Interviewer: The target is an XRE-family HTH domain DNA-binding transcriptional regulator from Algoriphagus.

Target sequence: MEHEVIVQISNKIKSIRKEKGMTLQDIADLAGVTKGLISQIENSRTIPSLLVLIQIVKALKVDLDSFFSELDLHAREAPILVQRKSAYVRFEKEAASGYEYSRIFTKKVKQSTIDIVLLEIQPGSSRDFVQTEAFEYKYIISGSVRYLFRDQEIDLEPGDSMLFDGRLEHNPVNIGDAPVQMLVVYFFEEKA

Starting minibinder: MSEKDKIALVKFIVNWWENEGFDATEEEVELIKKLRAYYVENGLSKYRADTLQEIIDDWERRQ

Modelled complex:
């Protein structure tokens, strides 16, 4: 199961509390929550909200940096991940009508965060040039798309792909009568 | 909150959002807005700043 970071949090809260000789009631009082809630969190029986978590960490008298920096945020996950089409998550990347993004996976691989997305562009859609601080791989599943760059245009058909530095200003335009569907993989550099 | 605290917290928030998602409260969104502003103002990871914006946008749509 992929909740390894949450289990690390639970274990770390318990470990620090015991190391400092604090009771469950001591933490509960300082964090403004019930003793029962602290117990449930420490035993991974419930997941705290973000603010409750922050309150507990402060009650433990440790810096947020010290607490969170030691967590393995990229702990090994299952070696095989499957995402069914019905579970894709729609999100808004740009404020543009007719450009529809669905997240498939987001995953850290070595020193890059990889975001795998389905982009659908409706016929007749338009938007301004955009930039993304990532390398981008595009694979055209269906439809015909024209990629506008400041100094050139590149037309892509189904089965074509393109890899480019997303910091170059770019704008994909649907030049056909059917929706464009493309697989997009973003490769983000690791920054603080 | 120190600079190191902000960075560590943002990395945690982004990881939590990407792996599980969560329903942020209004108070949590206010914190996330401040963290995003800090990231933008200091030229830190645009990817993480954009992810924080996704959380904000999700909350706004639920209002």
């Amino acid at each position: 199961m992929e909740h390894e970071v949450i289990v690390q949090i639970s274990n770390k809260i318990k470990s620090i509390r015991k190391e400092k000789g604090m009771t469950l009631q001591d933490i509960a009082d300082l964090a403004g929550v019930t003793k029962g809630l602290i117990s449930q969190i420490e035993n991974s029986r419930t997941i705290p909200s973000l603010l409750v978590l922050i309150q507990i960490v402060k009650a433990l008298k440790v810096d947020l940096d010290s607490f969170f920096s030691e967590l393995d945020l990229h702990a090994r996950e299952a070696p095989i991940l499957v995402q069914r089409k019905s579970a894709y998550v729609r999100f808004e990347k740009e404020a543009a009508s007719g450009y529809e993004y669905s997240r498939i996976f987001t995953k850290k691989v070595k020193q890059s965060t990889i975001d795998i997305v389905l982009l659908e562009i409706q016929p007749g859609s338009s938007r301004d040039f955009v930039q993304t601080e990532a390398f981008e791989y595009k694979y055209i599943i269906s439809g015909s798309v024209r990629y506008l760059f400041r100094d050139q245009e590149i037309d892509l058909e189904p089965g074509d792909s393109m890899l480019f530095d997303g910091r170059l200003e770019h704008n994909p335009v649907n030049i056909g009568d059917a929706p464009v569907q493309m697989l997009v993989v973003y490769f983000f550099e690791e920054k603080a | 909150m120190s600079e190191k605290d902000k960075i560590a917290l943002v990395k945690f928030i982004v990881n939590w959002w990407e792996n599980e998602g969560f329903d942020a409260t209004e108070e949590e969104v206010e914190l996330i807005k401040k963290l995003r502003a800090y990231y933008v103002e200091n030229g830190l990871s645009k990817y993480r700043a954009d992810t924080l914006q996704e959380i904000i946008d999700d909350w706004e749509r639920r209002q």

Designer: Every structure and binding effect discussed here is computed, not measured.

Interviewer: What is the net effect on binding of K4R+L9V+E20M+R48N?

Designer: A predicted net loss. Binder Arg4 gains a salt bridge to target Asp65, and Val9 keeps its predecessor's contacts. But Met20 trades target His3 for a faint brush with Ile47 and Arg76, while Asn48 loses the salt bridge to target Glu190 and the hydrogen bond to Lys191's backbone. No substitution can be blamed individually.

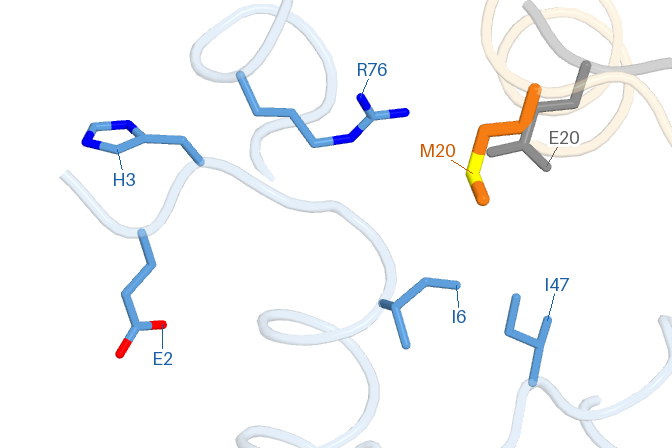
E20M is shown with the old side chain in gray, the new in orange, and target residues including His3, Ile47 and Arg76 in blue. Only one of the repeated predictions is pictured each time, with dashes for its possible hydrogen bonds; the description keeps to bonds found in a majority of the models.

Interviewer: Does L31D lose or gain affinity relative to the parent sequence?

Designer: It is predicted to lose a great deal. Binder Leu31 only grazes target Leu51 and Ile54, yet the aspartate design has no reliable placement. A charge beside those hydrophobic residues may be costly, or may destabilize the binder's second helix.

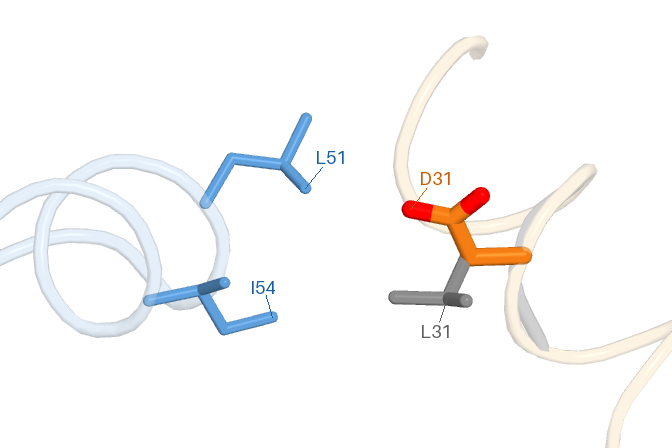
L31D is overlaid on the parent's pose beside target Leu51 and Ile54.

Interviewer: Up, down or flat: binding after D5R?

Designer: Far down, by prediction. Binder Asp5 hydrogen-bonds to the backbone of target Leu64 and Asp65, and with arginine the pose becomes uncertain. A carboxylate can accept hydrogen bonds from backbone amides, a role that a long, positive side chain probably cannot fill.

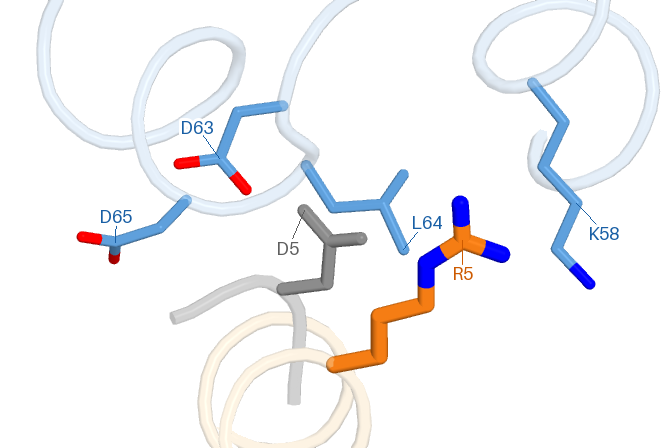
D5R is shown with target Lys58, Asp63, Leu64 and Asp65.

Interviewer: In which direction does L9F+E18Y+E27W+R48Y push binding?

Designer: Steeply downward in the model, with no dependable pose. In the parent sequence, Leu9 rests against target Ile54 and Phe68, Glu18 against Thr106 and Glu27 against Leu51, while Arg48 pairs with target Glu190. The aromatic rings may crowd the interface, but their effects cannot be separated.

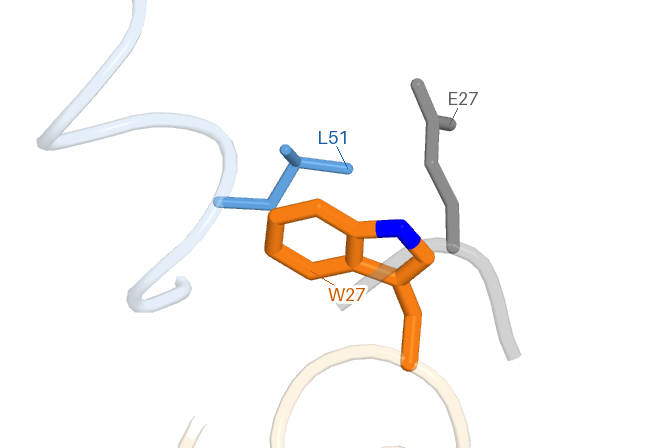
E27W is shown beside target Leu51.

Interviewer: Were the binder to carry M1I+W16F+L44S+Y47K, how would it fare?

Designer: Likely worse than the parent sequence, the prediction says, and its placement is unresolved. Binder Trp16 ordinarily covers target Ile6 and Ile47, and binder Tyr47 meets target Thr113 and Phe188. Shrinking one aromatic side chain and removing the other may cost hydrophobic contact, though the remaining substitutions could contribute.

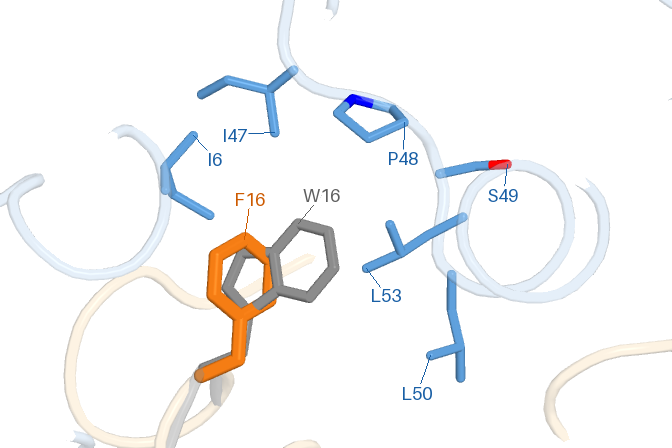
W16F is overlaid on the parent's pose near target Ile6, Ile47 and Leu50.

Interviewer: Does I13F+E27F+L44I+E54Q favor or disfavor binding?

Designer: It strongly disfavors predicted binding, and no trustworthy complex emerges. Binder Ile13 and Glu27 lie against target Leu50 and Leu51 respectively, where phenylalanines may not fit. Glutamine also lacks the charge that pairs binder Glu54 with target Arg103. Any of these could matter.

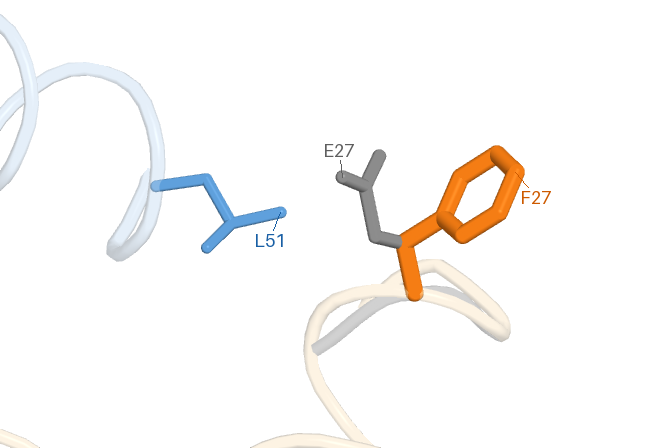
E27F is overlaid on the parent's pose beside target Leu51.

Interviewer: What is the net effect of N15Q+T25V+Y39F+R48K?

Designer: A net loss in computed binding. Binder Gln15 still touches target Leu73 but loses the hydrogen bond to its backbone, and Phe39 only skims target Ala192. Lys48 keeps the salt bridge to target Glu190 without the bond to Lys191, while position 25 has no steady contact either way. The lost hydrogen bonds are a plausible cause.

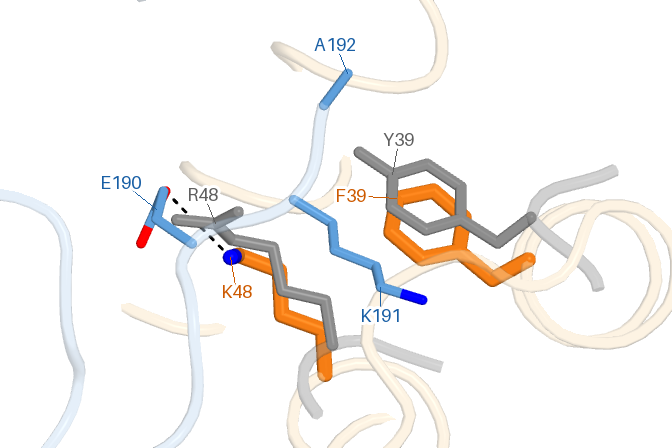
R48K and Y39F are shown with target Glu190, Lys191 and Ala192.

Interviewer: Does the E28M design lose or gain affinity?

Designer: It loses predicted affinity. Binder Glu28 lies against target Leu50 and Leu51 and hydrogen-bonds to their backbone. Methionine keeps only a nonpolar contact with Leu50, and contacts near the binder's N-terminus rearrange. Those leucines begin a target helix, so I infer that their exposed backbone amides prefer an acidic partner.

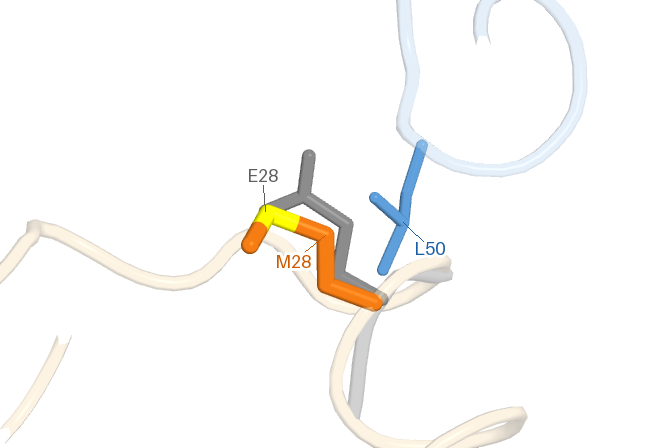
E28M is shown beside target Leu50, with the parent binder overlaid on the new pose.

Interviewer: Is binding up, down or flat after A8V+E28R+L31K+Y39R?

Designer: Sharply down in the prediction, without a credible pose. Arg28 removes the binder carboxylate facing target Leu50 and Leu51, which fits the methionine result. But valine also adds bulk where binder Ala8 meets target Asp65, and positions 31 and 39 turn positive, so the cause stays open.

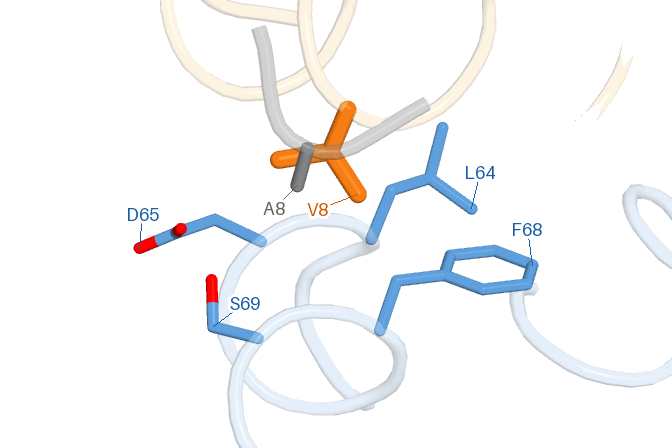
A8V is overlaid on the parent's pose near target Leu64, Asp65 and Phe68.

Interviewer: Which way does K11L push binding?

Designer: Nowhere; predicted binding stays about the same, so the substitution is not kept. Binder Lys11 touches target Ala192, whereas leucine just brushes Leu73. The binder also loses contacts with target Thr106 and Glu133 and a backbone hydrogen bond with Ala192, which suggests these contribute little.

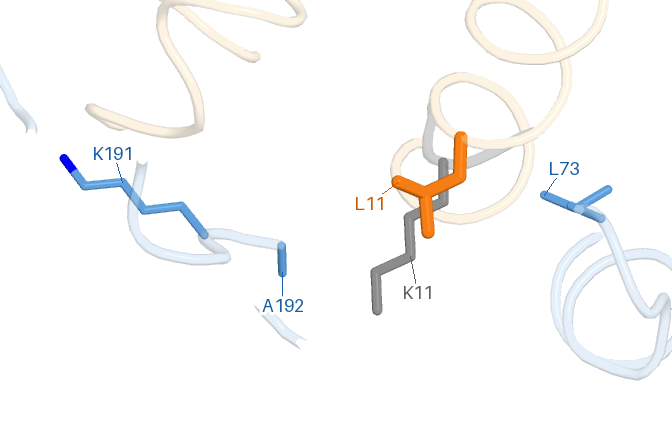
K11L is shown with target Leu73, Lys191 and Ala192.

Interviewer: How would the binder fare with K11W?

Designer: It is expected to fare worse than the parent sequence. Binder Trp11 settles against target Leu73, and the same contacts disappear as with leucine. The contacts don't explain why the two designs differ.

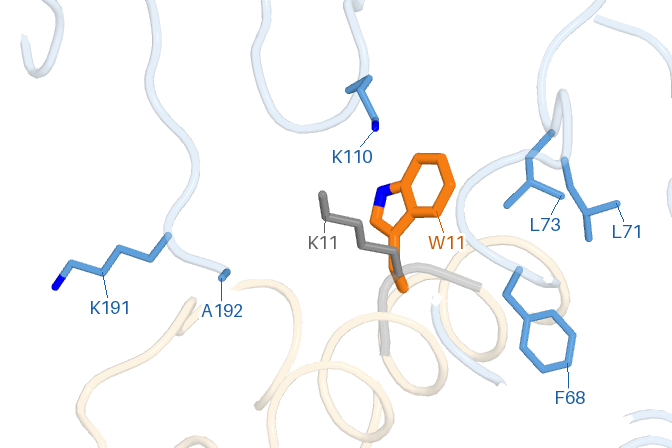
K11W is shown with target Phe68, Leu71, Leu73 and Ala192.

Interviewer: Comment on whether D5E+L9R+I13E+S45A favors or disfavors binding.

Designer: It heavily disfavors modeled binding and leaves the pose undetermined. Binder Leu9 and Ile13 face a hydrophobic patch of target Leu50, Ile54 and Phe68, where burying charges is probably expensive. Lengthening binder Asp5 may also disturb its hydrogen bonds, though no substitution is isolated here.

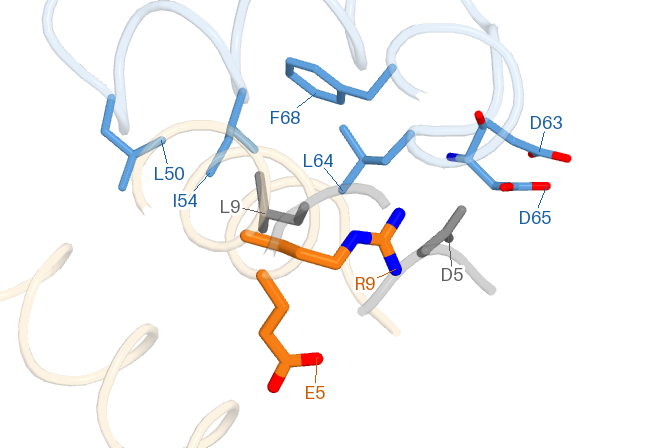
L9R and D5E are overlaid on the parent's pose near target Ile54, Leu64, Asp65 and Phe68.

Interviewer: What net effect does F12S have?

Designer: A large predicted loss. Binder Phe12 nestles among target Val5, Ile9, Leu53 and Phe68, and with serine there is no convincing placement. A small polar side chain presumably leaves that hydrophobic pocket unfilled.

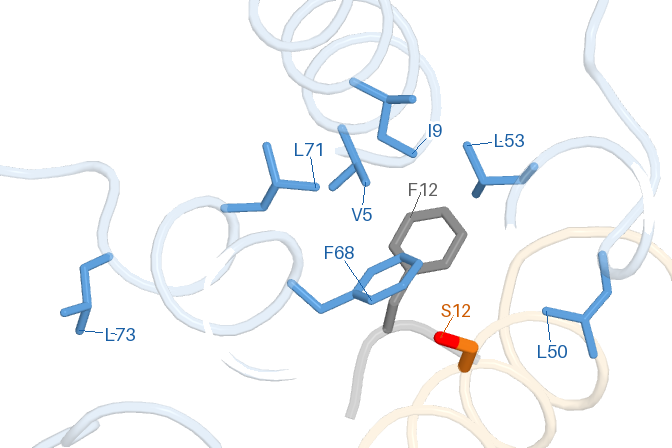
F12S is shown among target Val5, Ile9, Leu53 and Phe68.

Interviewer: Does E28D lose or gain affinity?

Designer: It gains a great deal of predicted affinity, and this design becomes the parent sequence. Binder Asp28 keeps the hydrogen bonds to the backbone of target Leu50 and Leu51. Binder Leu31 and Ile32 now press against target Leu50, and binder Glu20 bonds to the backbone of target Glu4. The shorter side chain may preserve the helix cap while drawing the binder closer.

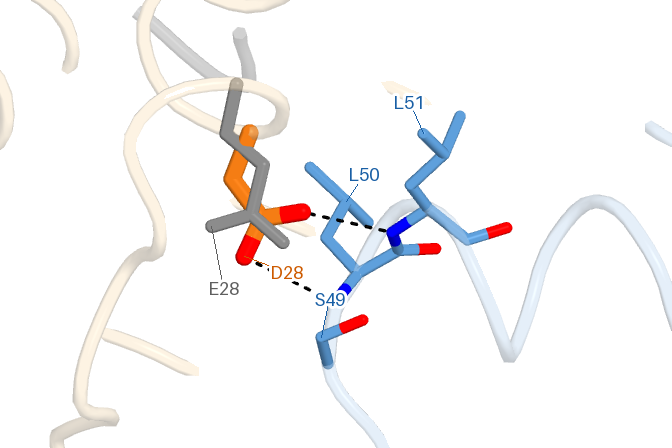
E28D is shown with target Ser49, Leu50 and Leu51.

Interviewer: Up, down or flat after adding F12I+S45P+R48Y+E54A?

Designer: Far down, as computed, with no settled pose. Binder Phe12, which in this parent also reaches target Leu71, loses its ring, echoing the serine design. Substituting binder Ser45 and Arg48 may also disrupt bonds to the backbone of target Ala192 and Lys191, so position 12 cannot take all the blame. Binder Glu54 has no steady contact in this parent.

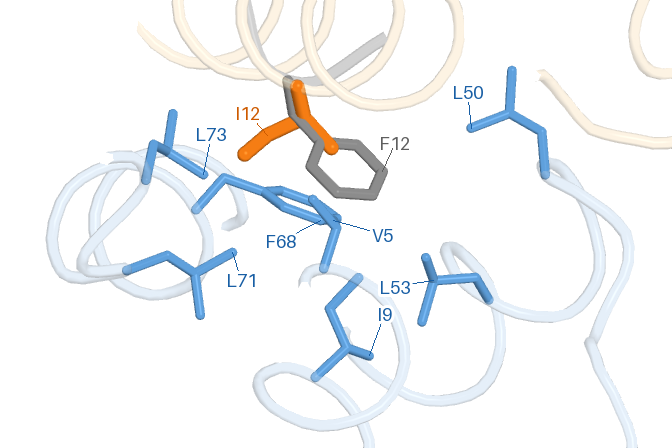
F12I is overlaid on the parent's pose among target Val5, Ile9, Leu53, Phe68 and Leu71.

Interviewer: In which direction does I7A+L9I+I13T+N15M move binding?

Designer: Upward, by prediction, and all four substitutions carry forward. Binder Ile9 keeps target Ile54 and exchanges Phe68 for Leu64, while Thr13 still meets target Leu50. Ala7 lets go of target Ala192, and Met15 leaves target Leu73 to graze Val5.

Elsewhere, binder Lys4 gains a salt bridge to target Asp63, Ala8 reaches Leu64 and Phe12 reaches Leu50. Binder Met1 and Leu31 lose contacts, as does Asp5 with the backbone of target Asp65. The first helix may be seating more snugly, but no single substitution earns the credit.

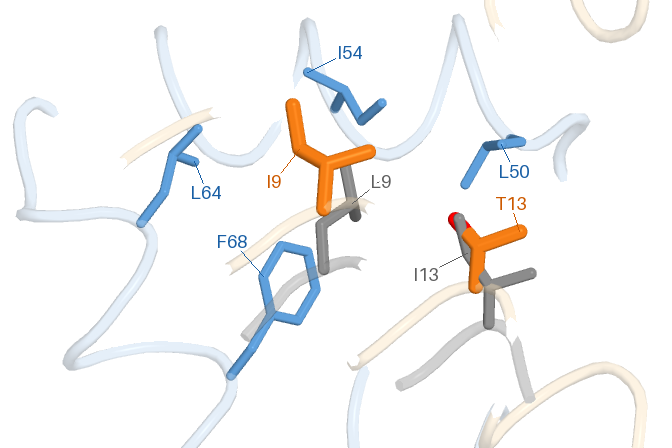
L9I and I13T are shown with target Leu50, Ile54, Leu64 and Phe68.

Interviewer: Which design is best overall?

Designer: The one carrying I7A+L9I+I13T+N15M+E28D. It is predicted to bind far better than the start, with a confidently modeled interface.

Its sequence: MSEKDKAAIVKFTVMWWENEGFDATEEDVELIKKLRAYYVENGLSKYRADTLQEIIDDWERRQ

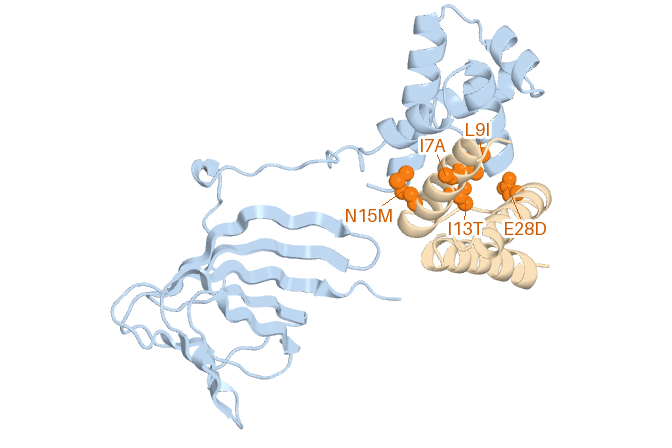
The final complex is shown with the target in pale blue, the binder in pale orange and side chains that differ from the start as orange spheres.

Interviewer: What does this target want from a binder?

Designer: The predictions favor a hydrophobic face bordered by acidic groups that meet the target's backbone. At its center is an aromatic ring, binder Phe12, among target Val5, Ile9, Leu50, Leu53 and Phe68. Binder Trp16 covers target Val5, Ile6, Ile47 and Leu50. The binder's small Ala8 and branched Ile9, Thr13 and Ile32 complete the face against target Leu50, Ile54 and Leu64.

The clearest polar preference is at binder position 28, facing the backbone of target Leu50 and Leu51: aspartate over glutamate, and glutamate over methionine. Binder Glu20 bonds to the backbone of target Glu4 through Ile6, and binder Lys4 pairs with target Asp63, though neither is varied alone.

The predictions disfavor arginine at binder position 5, tryptophan at 11, serine at 12 and aspartate at 31. They also disfavor designs that put charges at 9 and 13 or add several aromatic rings, although that evidence comes only from combined substitutions.